Biochemist: The target is a bacterial DsbA family oxidoreductase, and the binder is a 71-residue minibinder.

Target sequence: MALKVTVFSDFVCPFCYIGLETMRKLAPEFGVDLQWRGFEIHPEWPAEGIEAEKVYARMMSPQARAAVWQRISAMAEAVGVRMTPPARLTNSHAALMAAEYAQEEGRGEVFERSVYRAYFEEGANIGDIEVLKKLGAEAGLAPELVAEAARSPKYDLKLKNNALVASRHGVTGVPTFFIGDFPLVGAQSEDVMRQILARASQRLASQQ

Starting binder: MKEFLKEVEEVLDNKELSEEEKLKKMEEIFDKYLEKDDPDVLDFYSFQAGFDKKGMIFFAKNFYEIKKLLR

Here is the predicted structure of the unmutated complex.
Amino acid sequence: MALKVTVFSDFVCPFCYIGLETMRKLAPEFGVDLQWRGFEIHPEWPAEGIEAEKVYARMMSPQARAAVWQRISAMAEAVGVRMTPPARLTNSHAALMAAEYAQEEGRGEVFERSVYRAYFEEGANIGDIEVLKKLGAEAGLAPELVAEAARSPKYDLKLKNNALVASRHGVTGVPTFFIGDFPLVGAQSEDVMRQILARASQRLASQQ
Amino acid sequence: MKEFLKEVEEVLDNKELSEEEKLKKMEEIFDKYLEKDDPDVLDFYSFQAGFDKKGMIFFAKNFYEIKKLLR
């Protein structure tokens, strides 16, 4: 019996990358059926992106930012990924639309992981259509269909629907997992996530 | 982090408060510790990068429920 898990996630969120890798590591253990739903956390960002320093300087001191990044780096190492702070925070809208297309084509996981890697490990501009086409081709998708999807009203509507569903469930941050109907907010540790999945698995079994 | 989480727990444990009252008190707690440039509150904020005070409150409530569940 599959354990249904939904995640609201954005490519520009480092905790989303970490949390998804943690969930995917655990998924075989609990028979997780993971539904990825793209959620744009910065629709206000310009199409060309924005310098990371400009964003973080308004939010936190340099000392607090360094402490946050040290934590991110430690969490990333725990799940086997290497992340660097992006110098430019890229608008993710096009990449999210391409990911909705990739999911319809059965290549969602491969494409999504490649976008996270490109952004956080390689410093790529994931708002650049040529970057998305290359990532799509590497995931087994036709590059021109990826480009078409990245500007498609169909997939724009899917993103809007994801935001409405998220709002209806009180989601105001990413990553947010729903393990059944239980929310798991943030990139929780592997141990915590395993324990929550185990409890959910037991509840599902008892409902038979 | 301990002082921030303790104040949040006190609000969430208070059965005399409505959900709206809890939300307002948690927003006040968030503002208090953010004004101090508290690294623990900023750490919570970064889990939900790009979200506002509502995101912090949602995260803090979930963190509280997870701690209770896993004790």
């Amino acid at each position: 019996m599959a354990l249904k898990v939904t995640v609201f996630s954005d490519f520009v969120c480092p905790f989303c990358y970490i949390g998804l890798e943690t969930m995917r590591k655990l998924a075989p253990e609990f028979g997780v059926d993971l539904q990825w739903r793209g959620f744009e956390i910065h629709p206000e960002w310009p199409a060309e992106g924005i310098e990371a320093e400009k964003v973080y300087a308004r939010m936190m001191s340099p000392q607090a930012r360094a402490a946050v990044w040290q934590r991110i780096s430690a969490m990333a190492e725990a799940v086997g990924v290497r992340m660097t702070p992006p110098a430019r925070l890229t608008n993710s809208h096009a990449a999210l639309m391409a990911a909705e297309y990739a999911q319809e084509e059965g290549r969602g996981e491969v494409f999504e992981r490649s976008v996270y890697r490109a952004y956080f490990e390689e410093g790529a501009n994931i708002g650049d259509i040529e970057v998305l086409k290359k990532l799509g081709a590497e995931a087994g998708l036709a590059p021109e269909l990826v480009a078409e999807a990245a500007r498609s009203p169909k997939y724009d509507l899917k993103l809007k629907n994801n935001a409405l569903v998220a709002s209806r469930h009180g989601v105001t941050g990413v990553p947010t997992f729903f393990i059944g109907d239980f929310p798991l907010v943030g990139a929780q540790s592997e141990d915590v996530m395993r324990q929550i999945l185990a409890r959910a698995s037991q509840r599902l079994a008892s409902q038979q | 982090m301990k002082e921030f989480l303790k104040e949040v727990e006190e609000v969430l444990d208070n059965k005399e408060l409505s959900e709206e009252e809890k939300l307002k008190k948690m927003e006040e707690i968030f503002d208090k510790y953010l004004e101090k440039d508290d690294p623990d509150v900023l750490d919570f904020y970064s889990f939900q990068a790009g979200f506002d005070k509502k995101g912090m409150i949602f995260f803090a409530k979930n963190f509280y429920e997870i701690k209770k569940l896993l004790r």

What is the site like?

Structural biologist: It runs from target F15 and I41, past a strand spanning F182 to V185, to a helix bearing I196 and R199. Binder helix 3 lies by target F15, and helix 4 follows the strand. Every structure and effect here comes from computational prediction, not measurement.

Biochemist: Tell me plainly whether L70Y helps or harms binding.

Structural biologist: It harms predicted binding. Binder L70, on helix 4, nestles among target V192, Q195, I196 and R199. With tyrosine the binder cannot be placed reliably, perhaps because the ring is too bulky. The starting design remains the current lead.

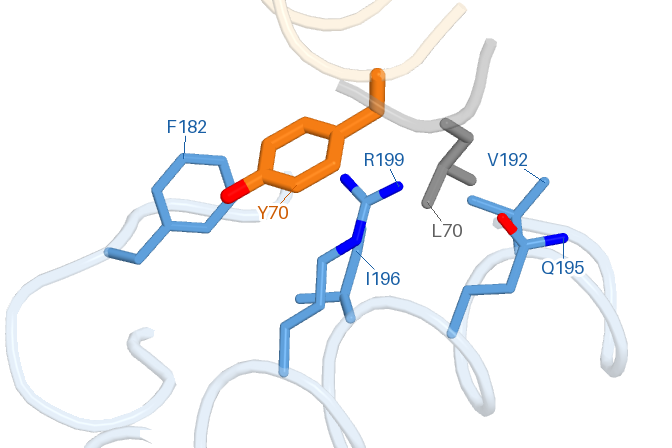
L70Y, with the old side chain gray, the new one orange, and target residues including V192, I196 and R199 blue. Here and below, any dashes link polar atoms that lie close in one sampled model; some don't hold up in repeat predictions, and the text doesn't count them.

Biochemist: Would the N62I mutant bind less well than the current lead?

Structural biologist: Yes, less well, by prediction. Binder N62, on helix 4, hydrogen bonds to the backbone of target P183 and V185. Isoleucine's side chain cannot make those bonds, which may explain why the mutant has no dependable pose.

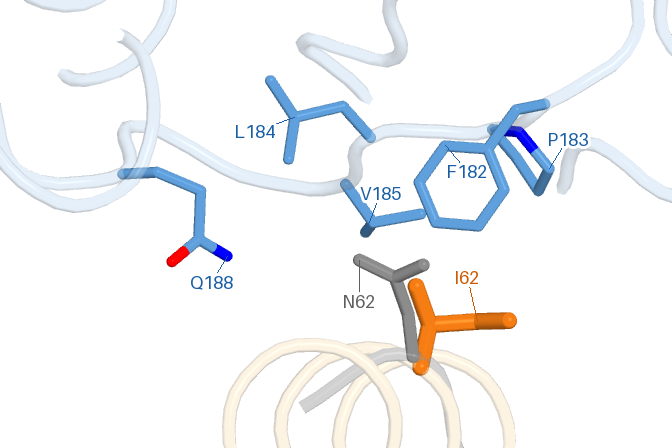
N62I beside target P183, L184 and V185.

Biochemist: What verdict would you give G50S, I66L and L69D together?

Structural biologist: Unfavourable; predicted binding goes down. Binder G50, in a loop, grazes target H42. On helix 4, I66 meets target F182 and Q188, and L69 meets F182 and R199. The mutant's placement is uncertain. A charge beside the target's aromatic ring could be costly, but no single change can be blamed.

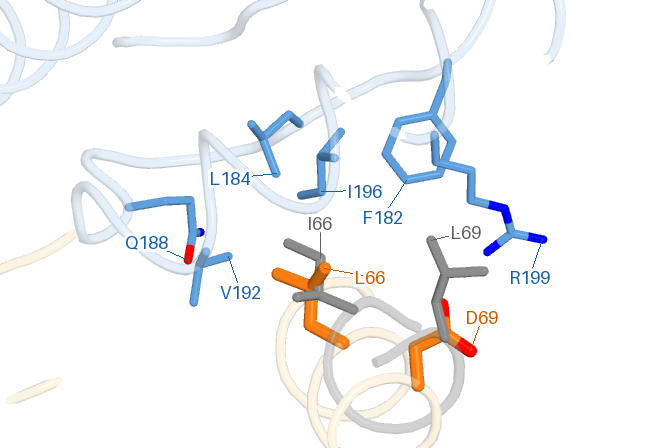
I66L and L69D near target F182, Q188 and R199.

Biochemist: Evaluate Q48R: better binder, worse binder, or equivalent?

Structural biologist: Equivalent, as modelled. Binder Q48, on helix 3, skims target G173, V174 and V185, while arginine skims F15, V174 and G186. One set of light contacts apparently substitutes for another.

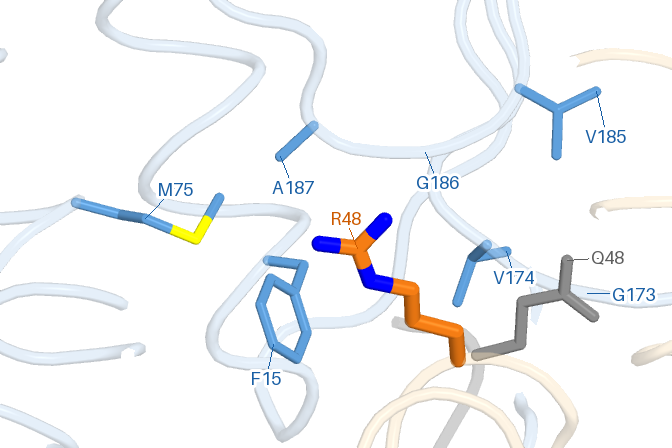
Q48R near target F15, V174 and G186.

Biochemist: How would you characterise the impact of L42K on the bound state?

Structural biologist: Its predicted stability is about unaltered. Binder L42, on helix 3, rests against target M60. Lysine finds no lasting partner, and binder D43 loses its salt bridge to target R71. Neither interaction seems essential here.

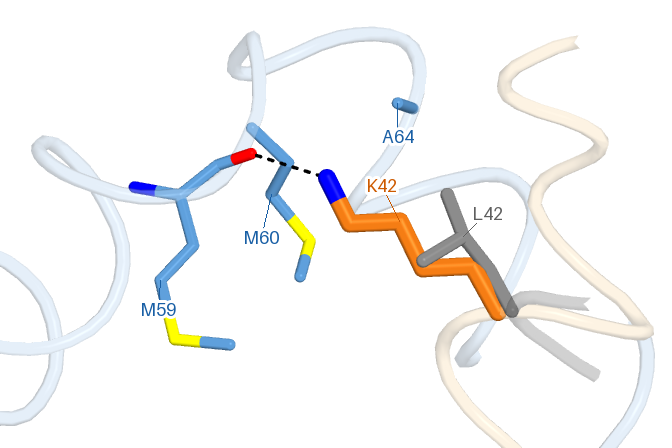
L42K near target M59, M60 and A64.

Biochemist: Does combining F51K, N62E and L70Y help or harm?

Structural biologist: It harms computed binding. The binder loop gives up the ring touching target I41, position 62 loses its hydrogen bond donor for the target strand, and L70Y was already unfavourable alone. No trustworthy pose emerges, and each change's share is unknown.

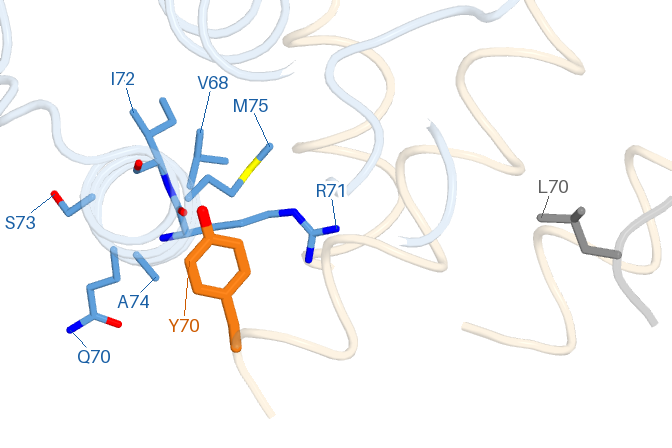
L70Y, with the mutant laid onto the earlier design's pose, near target R71, I72 and M75.

Biochemist: Would A49I bind less well than the current lead?

Structural biologist: No, it is expected to bind about as well. Binder A49, on helix 3, has no steady partner. Isoleucine reaches target P14 and I41, and its backbone hydrogen bonds to that of V174. The contacts don't explain why this brings no gain.

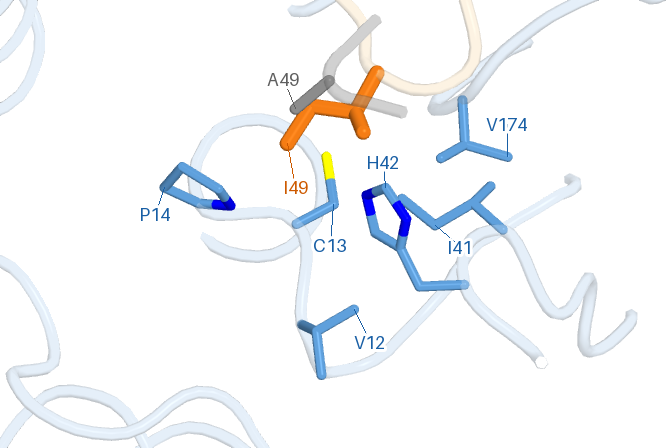
A49I among target P14, I41 and V174.

Biochemist: What is your verdict on F51P, K54F and G55L together?

Structural biologist: Unfavourable; modelled binding falls. Binder F51 leans on target I41, while K54 and G55, on helix 4, just reach target T172. The mutant has no well-defined placement. Proline might distort the loop, or the new hydrophobic side chains might crowd the target.

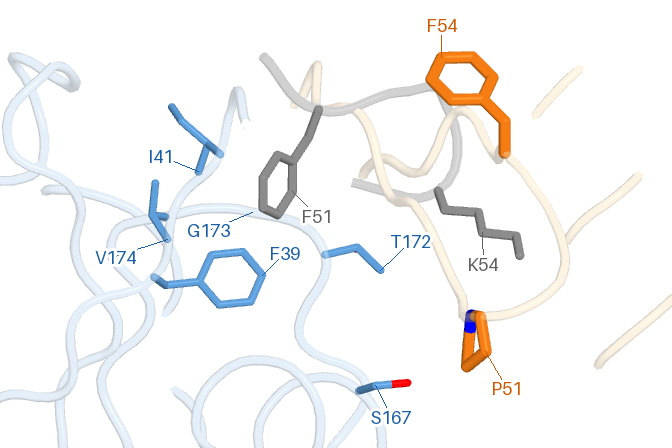
F51P and K54F, with the mutant laid onto the earlier design's pose, near target I41 and T172.

Biochemist: Is L70R better, worse, or equivalent?

Structural biologist: A worse binder, by prediction. Leucine's fit against target V192 and I196 gives way to an uncertain pose, and arginine may be repelled by target R199. Since tyrosine also fares worse, the spot seems to prefer a compact, nonpolar side chain.

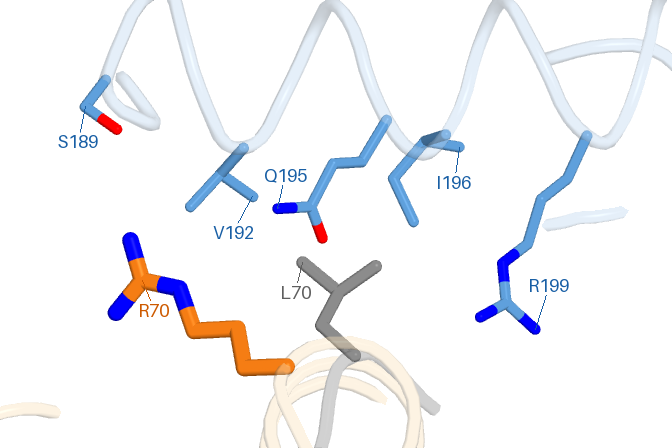
L70R beside target V192, I196 and R199.

Biochemist: How does F58E affect the bound state?

Structural biologist: Its computed stability is about the same. Binder F58, on helix 4, covers target G170, V171 and V185, whereas glutamate only brushes T172. Binder Q48 gains contact with target F15 and a hydrogen bond to the A187 backbone, while binder L70 loses target V192. The gains and losses may cancel.

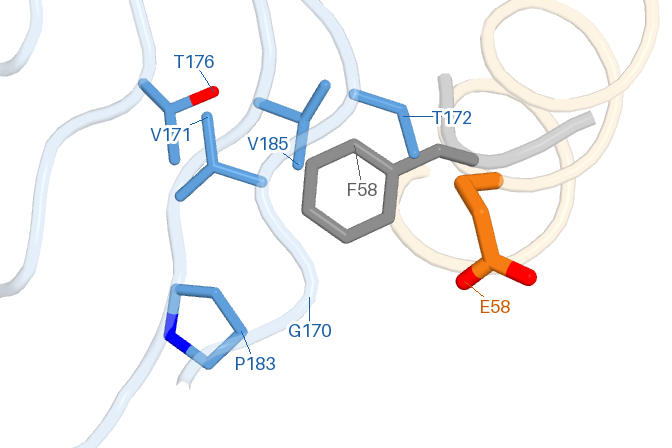
F58E near target G170, T172 and V185.

Biochemist: Plainly, does F58Q help or harm?

Structural biologist: It helps predicted binding, and this mutant becomes the current lead. Glutamine trades the ring's packing for a light touch on target G170, and binder Q48 settles against target F15. Glutamate brought that F15 contact too, so the difference may be that glutamine is polar without a charge to desolvate.

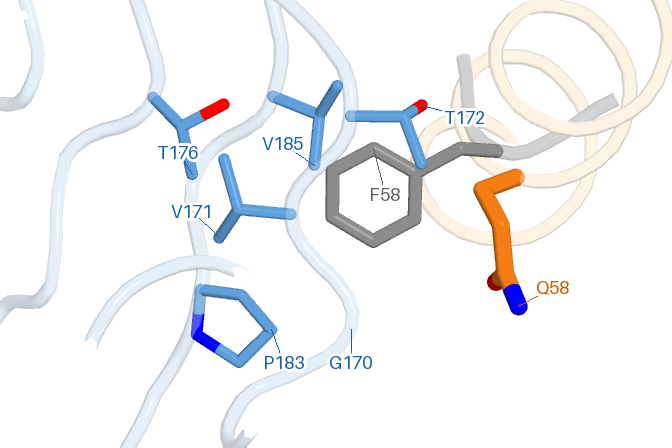
F58Q near target G170, T172 and V185.

Biochemist: Would adding S46L weaken binding?

Structural biologist: No, it is predicted to bind better. Binder S46, on helix 3, makes no lasting contact, but leucine tucks against target Y56, M59 and M60. Covering those aromatic and methionine side chains probably supplies the gain. The current lead now carries F58Q and S46L.

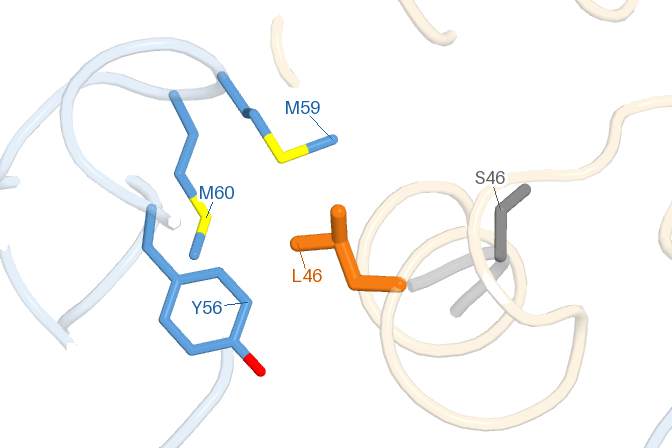
S46L beside target Y56, M59 and M60.

Biochemist: What verdict do D37A, Q48L and A49F get together?

Structural biologist: Unfavourable; expected binding drops. In the current lead, binder loop residue D37 hydrogen bonds to target S61, and binder Q48 to the backbones of target V174 and A187. The mutant loses these bonds, though L48 still meets target F15, and F49 makes only glancing contacts. The binder also shifts, parting its L46 from target M59. Any of these losses could contribute.

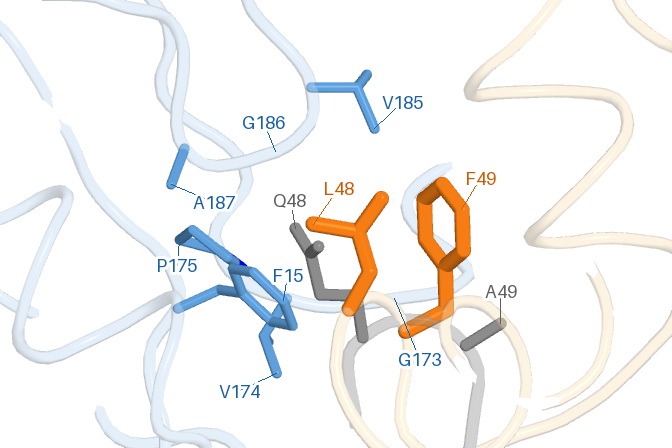
Q48L and A49F near target F15, V174 and A187.

Biochemist: Evaluate D43V, F47V and N62W together: better, worse, or equivalent?

Structural biologist: A far worse binder in the prediction. On helix 3, binder D43 forms a salt bridge with target R71, and binder F47 sits among target P14, F15, Y56, V68 and I72. The valines remove that charge and that ring, while tryptophan replaces the amide that grips the target strand. No credible pose remains, possibly because both helices lose anchors at once.

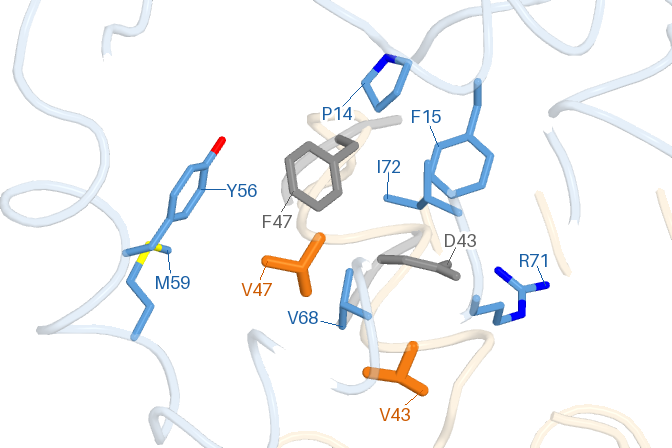
F47V and D43V, with the mutant laid onto the earlier design's pose, near target F15, Y56 and R71.

Biochemist: What does Q48F do to the bound state?

Structural biologist: Its modelled stability hardly moves. The binder shifts, and position 48 leaves target F15, V174 and A187 for Y56. Binder D40 loses a salt bridge to target R71, but binder Y45 reaches target F15, and binder A49 takes over the backbone bond to V174. The rearrangement seems to compensate.

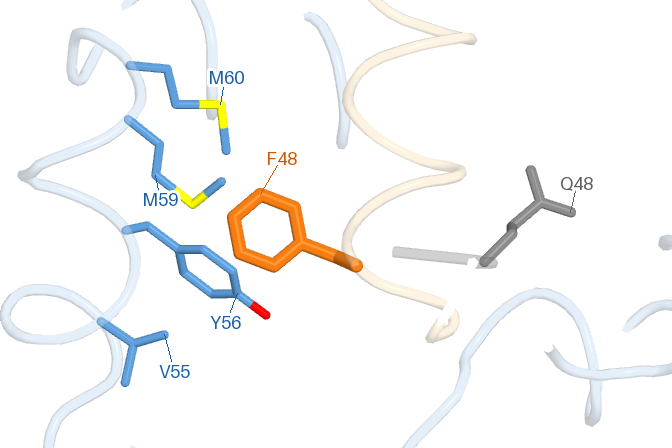
Q48F, with the old binder laid onto the new pose, near target Y56 and M59.

Biochemist: Does D37L help or harm?

Structural biologist: Neither, really, in the prediction. Leucine gives up aspartate's contacts with target S61 and A64. The pose moves, breaking the salt bridges from binder D40 and D43 to target R71, while binder F44 gains target Y56, M59 and M60. Nonpolar packing may offset the polar losses.

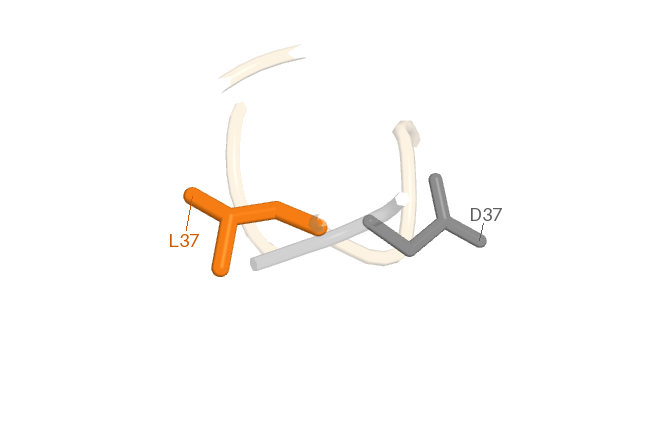
D37L, with the old binder laid onto the new pose and no target residue close enough to draw.

Biochemist: Would A49I, made on the current lead, bind less well?

Structural biologist: Yes, less well, as computed. Alanine lightly touches target T172 and G173, whereas isoleucine presses on I41, and binder I66 gains target I196. Those contacts don't explain the decline. The same change was neutral before F58Q and S46L, so its effect appears to depend on context.

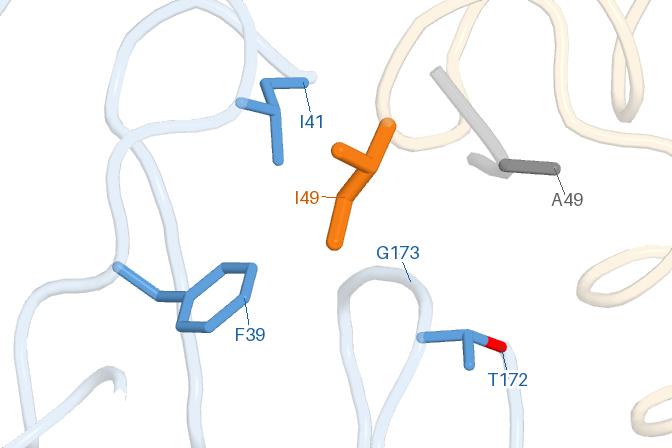
A49I, with the old binder laid onto the new pose, near target I41, T172 and G173.

Biochemist: How would you characterise the impact of D37K, F44H and F63Q together?

Structural biologist: The bound state is predicted to be greatly stabilised, and all three changes are kept. Neither phenylalanine had a steady target partner. Now binder H44, on helix 3, lies against target F15, and binder Q63, on helix 4, hydrogen bonds to target Q188 and the V185 backbone. Binder K37 gives up the bonds to target S61 and only grazes R58 and M59.

Elsewhere, binder P39 gains target M60 and A64, and binder L42 gains M59, while binder D43 loses target F15 and R71, and binder L46 loses M60. The extra bonding along the strand is a plausible reason for the gain, but no mutant isolates it.

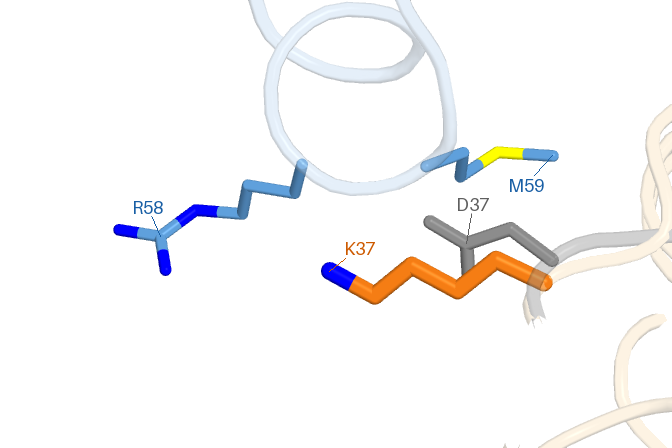
D37K, with the old binder laid onto the new pose, near target R58 and M59.

Biochemist: Which design comes out best overall?

Structural biologist: The one carrying D37K, F44H, S46L, F58Q and F63Q. It is predicted to bind far better than the start, with a confidently modelled interface.

Its sequence is: MKEFLKEVEEVLDNKELSEEEKLKKMEEIFDKYLEKKDPDVLDHYLFQAGFDKKGMIQFAKNQYEIKKLLR

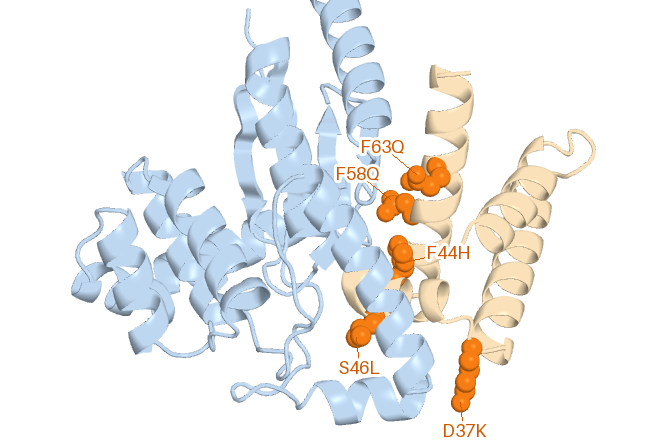
The whole final complex, with the target pale blue, the binder pale orange, and side chains that differ from the start as orange spheres.

Biochemist: So what does this target want from a binder?

Structural biologist: The predictions favour two hydrophobic anchors with neutral amides between them. On helix 3, leucine at 46 covers target W45, V55, Y56 and M59, and phenylalanine at 47 meets target C13, P14, F15, W69 and L89. Around them, binder H44 touches target F15, binder D40 pairs with target R71, and the backbone of binder Q48 bonds to target V174.

On helix 4, aliphatic side chains at 66, 69 and 70 form the other anchor, against target F182, I196 and R199. The amides of binder Q58, N62 and Q63 hydrogen bond to the target backbone at G170, T172, P183 and V185.

The predictions disfavour tyrosine or arginine at binder position 70, losing the asparagine at 62, and enlarging A49 once L46 and Q58 are present. Shrinking F47, replacing F51 or putting a charge at 69 also looks risky, though that evidence comes only from combined changes. Extra contacts alone do not guarantee better predicted binding.